The surface covered by this antibody Fv lay on an AraC family transcriptional regulator from Streptomyces. It was a patchwork of helix, strand and loop, on which a leucine, an isoleucine, a tyrosine and a proline-rich turn offered nonpolar contact among arginines, serines and threonines. All structures and binding effects described here were predicted by computation, and none is an experimental observation.

Target sequence: MTTPALNLGAATTAQLAGQAWDAIRVPRSIGLLTLNILGARSGAVIEDGLALYWLVPIGTATGWDITGTTVLSAGARVSVPPARRMAGPGPFWRVCPGDTWLTDADTLRAAVEDAYQPEAAR

Starting Fv: VH: QVQLVQSGAEVKKPGASVKVSCKASGYTFTSHDMHWVRQAPGQGLEWMGYIFPGNGITKYNEKFRGKATMTSDTSASTAYMELSSLRSDDTAVYYCARLLDTSTDFEYWGQGTTVTVSS VL: DIVMTQSPSTLSASVGDRVTITCKASQDILFYLAWYQQKPGKAPKLLISDADTLLSGVPSRFSGSGSGTEFTLTISSLQPDDFATYFCQQGYSAPLTFGQGTKLEIK

Residues are numbered sequentially along each chain, without an antibody numbering scheme. At the start, heavy-chain Tyr50, heavy-chain Thr104 and light-chain Leu96 gathered around target Leu50. Heavy-chain Phe52 rested against target Ser29, Ile30 and Tyr116, while the light chain reached target Thr12, Arg77, Ser79 and Pro91. Each mutant was made from, and compared with, the best design so far, called the parent.

Changing heavy-chain Ser31 to Asp, in CDR-H1, gave a far poorer predicted binder. The serine had lain against target Thr67, but the mutant could not be placed on the target with confidence. A carboxylate may have been unwelcome beside this loop, although no reliable contacts were available to support that inference.

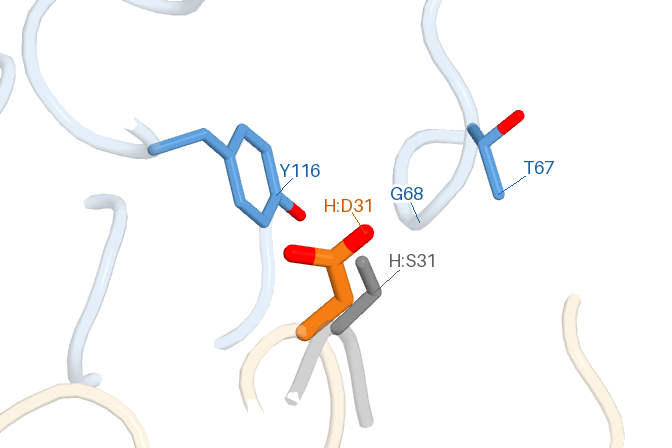
Heavy-chain Ser31 to Asp near target Thr67, Gly68 and Tyr116, with the old side chain in gray, the new one in orange and target residues in blue. In every panel, a dashed line is a polar contact in that particular model; some don't hold up in repeat predictions, and the text doesn't count them.

In CDR-H3, heavy-chain Thr104 to Asp produced a better predicted binder, which became the parent. Threonine had simply touched target Leu50. Aspartate kept that contact, added one with target Gly49, formed a salt bridge with target Arg25 and accepted a hydrogen bond from the Leu50 backbone. A positive charge and a backbone amide close together probably made this a good site for a carboxylate. Among the accompanying shifts, light-chain Tyr32 gained a hydrogen bond to target Asp48, and the backbone of heavy-chain Ser103 lost its bond to target Arg25.

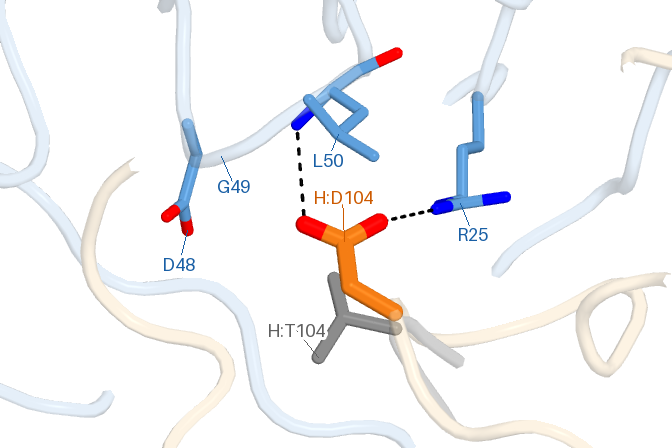
Heavy-chain Thr104 to Asp, with target Arg25, Asp48, Gly49 and Leu50.

Heavy-chain Tyr50 to Lys in CDR-H2, combined with heavy-chain Asp101 to Arg in CDR-H3, made a much poorer predicted binder. In the parent, the tyrosine had covered target Leu50, and the aspartate's backbone had hydrogen-bonded to target Arg25 and Thr70. The mutant had no dependable modelled arrangement. Added positive charge near target arginines, or the loss of the ring, could have been responsible, but the two changes were not separated.

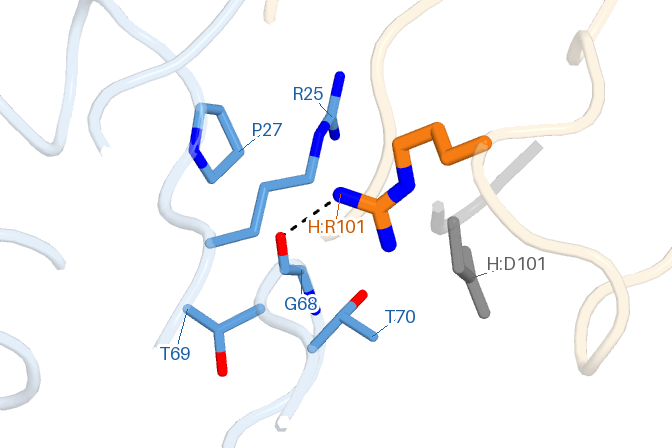
Heavy-chain Asp101 to Arg, with target Arg25, Pro27 and Gly68 through Thr70.

A mutant carrying heavy-chain Ser31 to Arg in CDR-H1 and light-chain Ser93 to Asp in CDR-L3 was a better predicted binder, and both changes passed into the parent. Arginine kept the serine's contact with target Thr67, hydrogen-bonded to its backbone and reached target Tyr116, although heavy-chain Thr28 drew back from Thr67. Light-chain Asp93 settled against target Pro89, which serine had only grazed. A long hydrogen-bond donor plausibly suited heavy-chain position 31 better than a short acid had, but the gain could be assigned only to the pair.

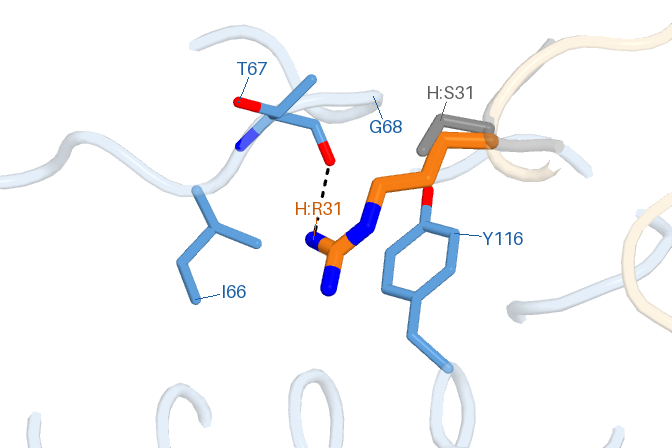
Heavy-chain Ser31 to Arg, with target Ile66, Thr67, Gly68 and Tyr116.

With heavy-chain Ser103 to Gln in CDR-H3 and light-chain Leu30 to Tyr in CDR-L1, the Fv became a poorer predicted binder. Glutamine, like serine, scarcely reached target Arg25. The leucine had spanned target Thr12 and Pro91, whereas tyrosine held only Thr12. New contacts of light-chain Tyr32 with target Ser79 and light-chain Asp93 with target Gly90 did not compensate. The cost may have come from the lost proline contact or from extra bulk in CDR-H3.

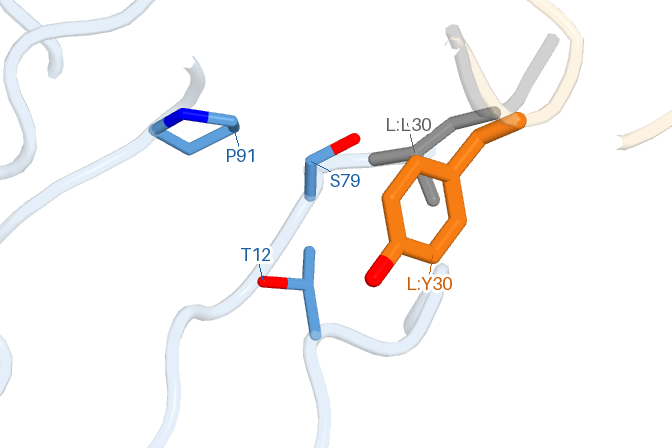
Light-chain Leu30 to Tyr, with target Thr12, Ser79 and Pro91.

Heavy-chain Ser103 to Asp, made alone, also yielded a poorer predicted binder. The new residue hydrogen-bonded through its backbone to target Arg25, and light-chain Tyr32 closed against target Ser79, so the contacts did not explain the decline. One possibility is that a further acid between heavy-chain Asp101 and Asp104 crowded the loop with negative charge while earning no salt bridge of its own.

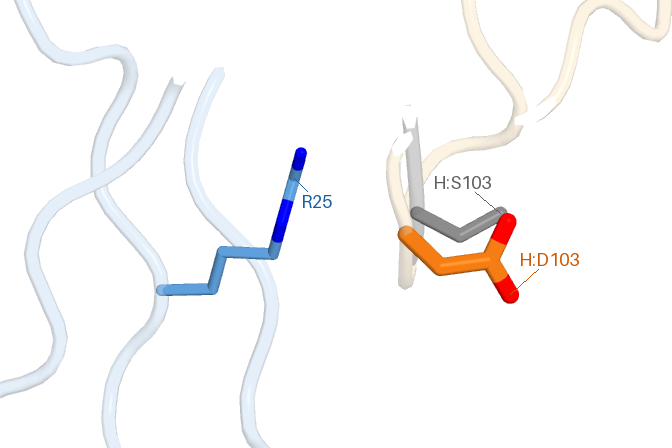
Heavy-chain Ser103 to Asp beside target Arg25.

Heavy-chain Ser103 to Thr left predicted binding essentially unchanged. Both side chains made only glancing contact with target Arg25, suggesting that a small hydroxyl residue was tolerated here and that the extra methyl group found little to do. The parent kept its serine.

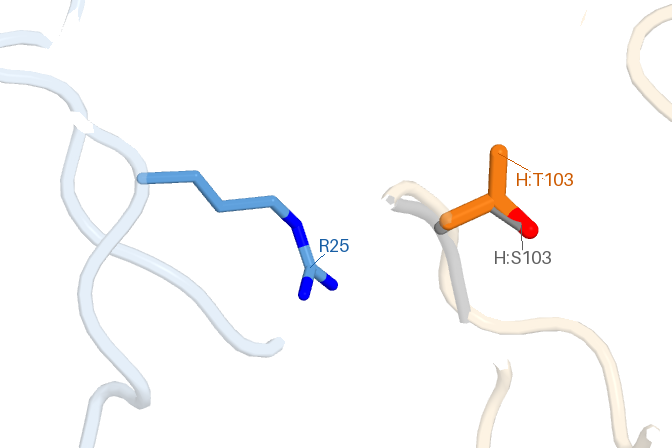
Heavy-chain Ser103 to Thr beside target Arg25.

Pairing heavy-chain Asp101 to Leu with light-chain Tyr92 to Gln, in CDR-L3, gave a comparable predicted binder, and neither change was kept. Leucine preserved the backbone hydrogen bond to target Arg25 but lost the one to Thr70. The tyrosine had lain across target Pro89, Gly90 and Pro91. Glutamine retained only Gly90 of these, while its backbone bonded to that of target Gly49. Light-chain Asp93 also gained a hydrogen bond to the target Gly90 backbone, so new polar contacts may have offset the losses.

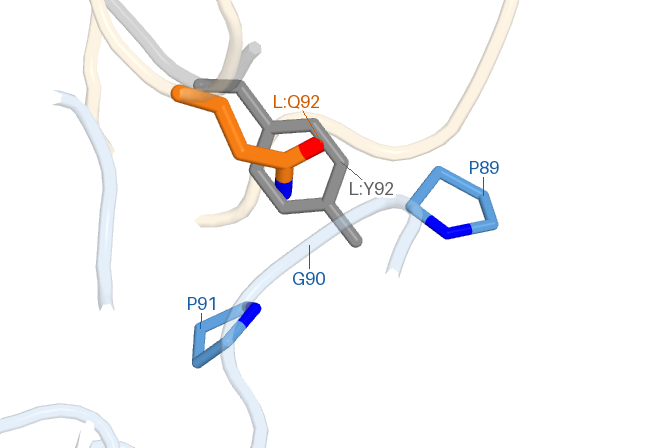
Light-chain Tyr92 to Gln, with target Pro89, Gly90 and Pro91.

At the end of CDR-H1, heavy-chain His35 to Tyr resulted in a poorer predicted binder. The larger ring pressed against target Leu50, which histidine had hardly reached. However, heavy-chain Asp104 lost its hydrogen bond to that leucine's backbone and came close to the like charge of target Asp48, while light-chain Tyr32 lost its own bond to Asp48. The added bulk appeared to have bought one nonpolar contact by disturbing a more valuable polar network.

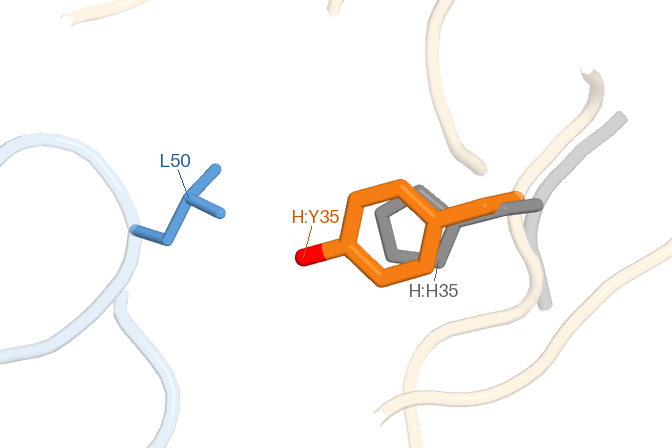
Heavy-chain His35 to Tyr beside target Leu50.

Heavy-chain Asp101 to Asn, together with light-chain Asp52 to Glu in CDR-L2, made neither a better nor a poorer predicted binder, and the parent stood. Asparagine maintained the hydrogen bonds to target Arg25 and Thr70, as was reasonable for bonds made by the backbone. Glutamate gave up the salt bridge to target Arg77 and found no stable partner, and the backbone of light-chain Asp50 also released that arginine. These links to Arg77 probably contributed little, unless the asparagine masked their loss.

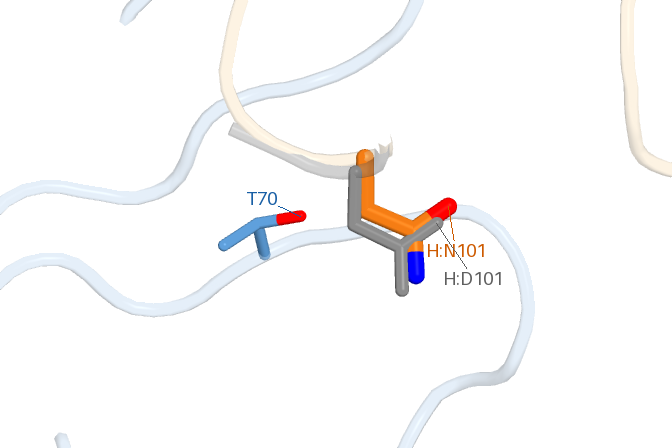
Heavy-chain Asp101 to Asn beside target Thr70.

Light-chain Phe31 to Pro, in CDR-L1, turned the parent into a far poorer predicted binder. The phenyl ring had rested on target Ala14 and Arg77, whereas proline merely brushed the arginine, and light-chain Asp50 and Asp52 lost their bonds to it. The preceding mutant had shed those same bonds without apparent harm, so they were unlikely to account for so large an effect. Proline restricts the backbone and lacks an amide hydrogen, and it may have distorted the loop that also carried light-chain Leu30 and Tyr32.

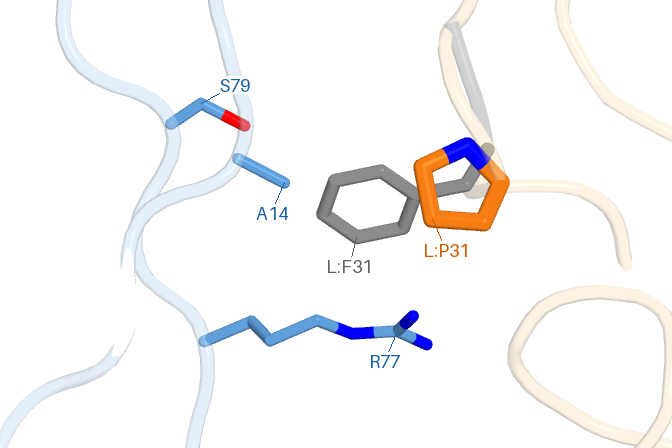
Light-chain Phe31 to Pro, with target Ala14, Arg77 and Ser79.

After heavy-chain Thr28 to Gln, in CDR-H1, predicted binding stayed about level. The longer side chain turned a marginal approach to target Thr67 into a real contact, but heavy-chain Arg31 already engaged that residue, and a second, flexible partner presumably added little. The change was not carried forward.

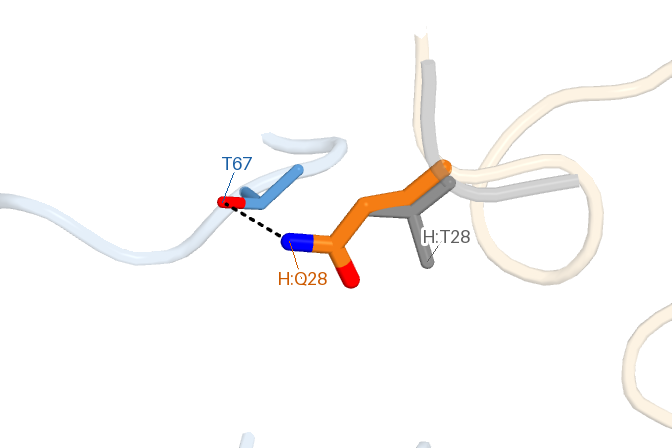
Heavy-chain Thr28 to Gln beside target Thr67.

The heavy-chain Asp104 to Phe mutant was a poorer predicted binder. Its ring spread over target Arg25, Asp48, Leu50 and Ala51, and heavy-chain Ser103 regained its backbone bond to Arg25. Phenylalanine could, however, supply neither the salt bridge to that arginine nor the hydrogen bond to the Leu50 backbone. Taken with the earlier comparison against threonine, this suggested that matching the site's charge and hydrogen bonding mattered more than covering it.

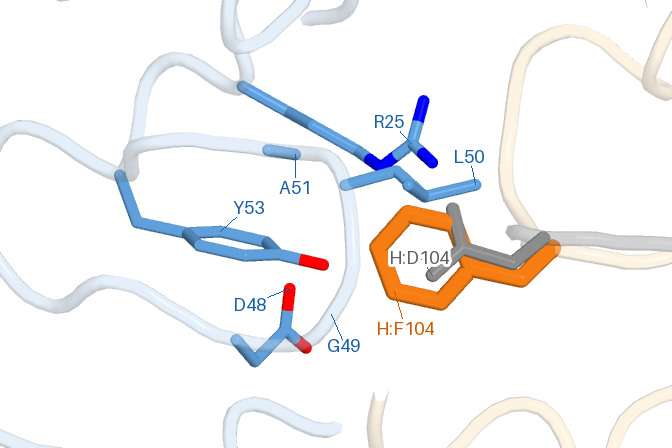
Heavy-chain Asp104 to Phe, with target Arg25, Asp48 through Ala51, and Tyr53.

In CDR-H2, heavy-chain Phe52 to His gave a better predicted binder and a new parent. Histidine preserved the ring contacts with target Ser29, Ile30 and Tyr116 and added a hydrogen bond to Ser29. A compact polar ring seemed well matched to a patch where a hydroxyl adjoined nonpolar side chains. Nearby, heavy-chain Ile57 reached target Leu33 and heavy-chain Lys59 reached target Leu50. The improvement came even though light-chain Phe31 left target Ala14 and light-chain Asp50 and Asp52 lost their bonds to target Arg77, further evidence that those contacts were dispensable.

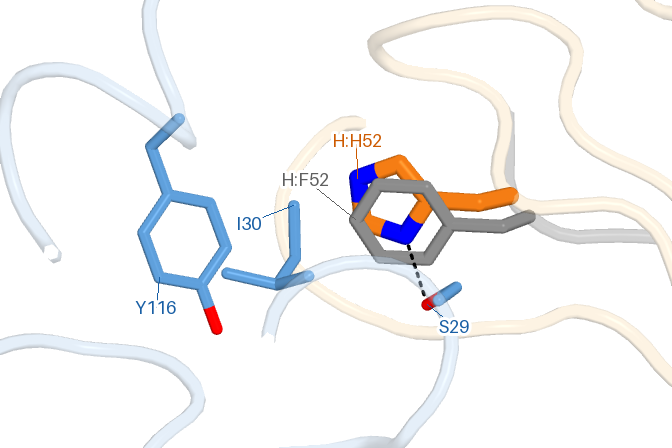
Heavy-chain Phe52 to His, with target Ser29, Ile30 and Tyr116.

At the same position, heavy-chain His52 to Trp led to a poorer predicted binder, so histidine stayed. Tryptophan touched the same target residues and Leu33 besides, but made no hydrogen bond to Ser29. Heavy-chain Tyr50 also parted from target Leu50, heavy-chain Ile57 from target Ser29, and light-chain Leu30 from target Thr12. The indole may have been too large to fit without unseating other parts of the Fv.

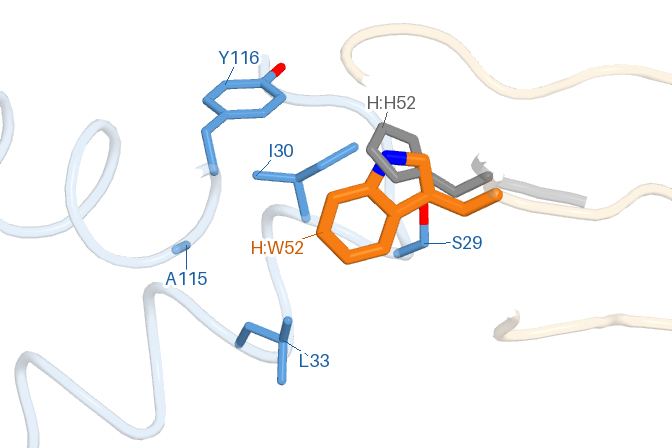
Heavy-chain His52 to Trp, with target Ser29, Ile30, Leu33, Ala115 and Tyr116.

The best design overall combined heavy-chain Ser31 to Arg, Phe52 to His and Thr104 to Asp with light-chain Ser93 to Asp. It was a far better predicted binder than the starting Fv, and its interface was modelled with confidence.

Final Fv: VH: QVQLVQSGAEVKKPGASVKVSCKASGYTFTRHDMHWVRQAPGQGLEWMGYIHPGNGITKYNEKFRGKATMTSDTSASTAYMELSSLRSDDTAVYYCARLLDTSDDFEYWGQGTTVTVSS VL: DIVMTQSPSTLSASVGDRVTITCKASQDILFYLAWYQQKPGKAPKLLISDADTLLSGVPSRFSGSGSGTEFTLTISSLQPDDFATYFCQQGYDAPLTFGQGTKLEIK

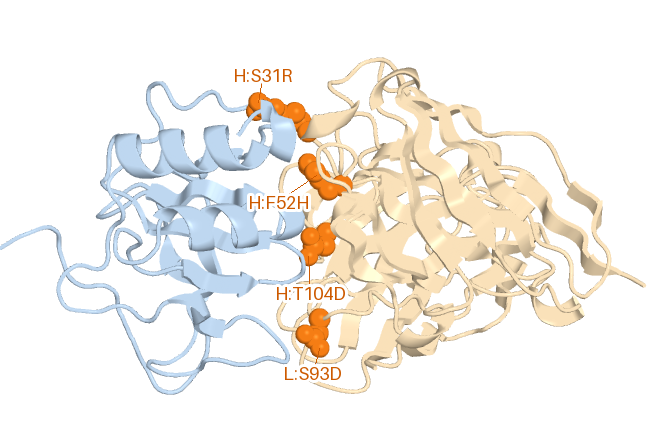
The whole final complex, with the target in pale blue, the binder in pale orange and the side chains that differ from the start as orange spheres.

On this target, the predictions favored polar groups placed precisely within close nonpolar contact. The clearest preferences were for an aspartate at heavy-chain position 104, joining target Arg25 to the Leu50 backbone, and a small hydrogen-bonding ring at heavy-chain position 52, facing target Ser29. Heavy-chain Arg31, at target Thr67 and Tyr116, and light-chain Asp93, at target Pro89, were favored as a pair. Around them, heavy-chain Tyr50 and light-chain Leu96 covered target Leu50, light-chain Tyr32 bonded to target Asp48 and Ser79, and light-chain Tyr92 lay on the proline-rich turn. Heavy-chain position 101 worked through its backbone, and position 103 did best when small and neutral.

The predictions disfavored aspartate at heavy-chain positions 31 and 103, bulkier rings at heavy-chain positions 35, 52 and 104, basic residues placed together at heavy-chain positions 50 and 101, and proline at light-chain position 31. Enlarging a side chain to touch more of the target did not improve predicted binding when it cost a well-placed hydrogen bond or salt bridge.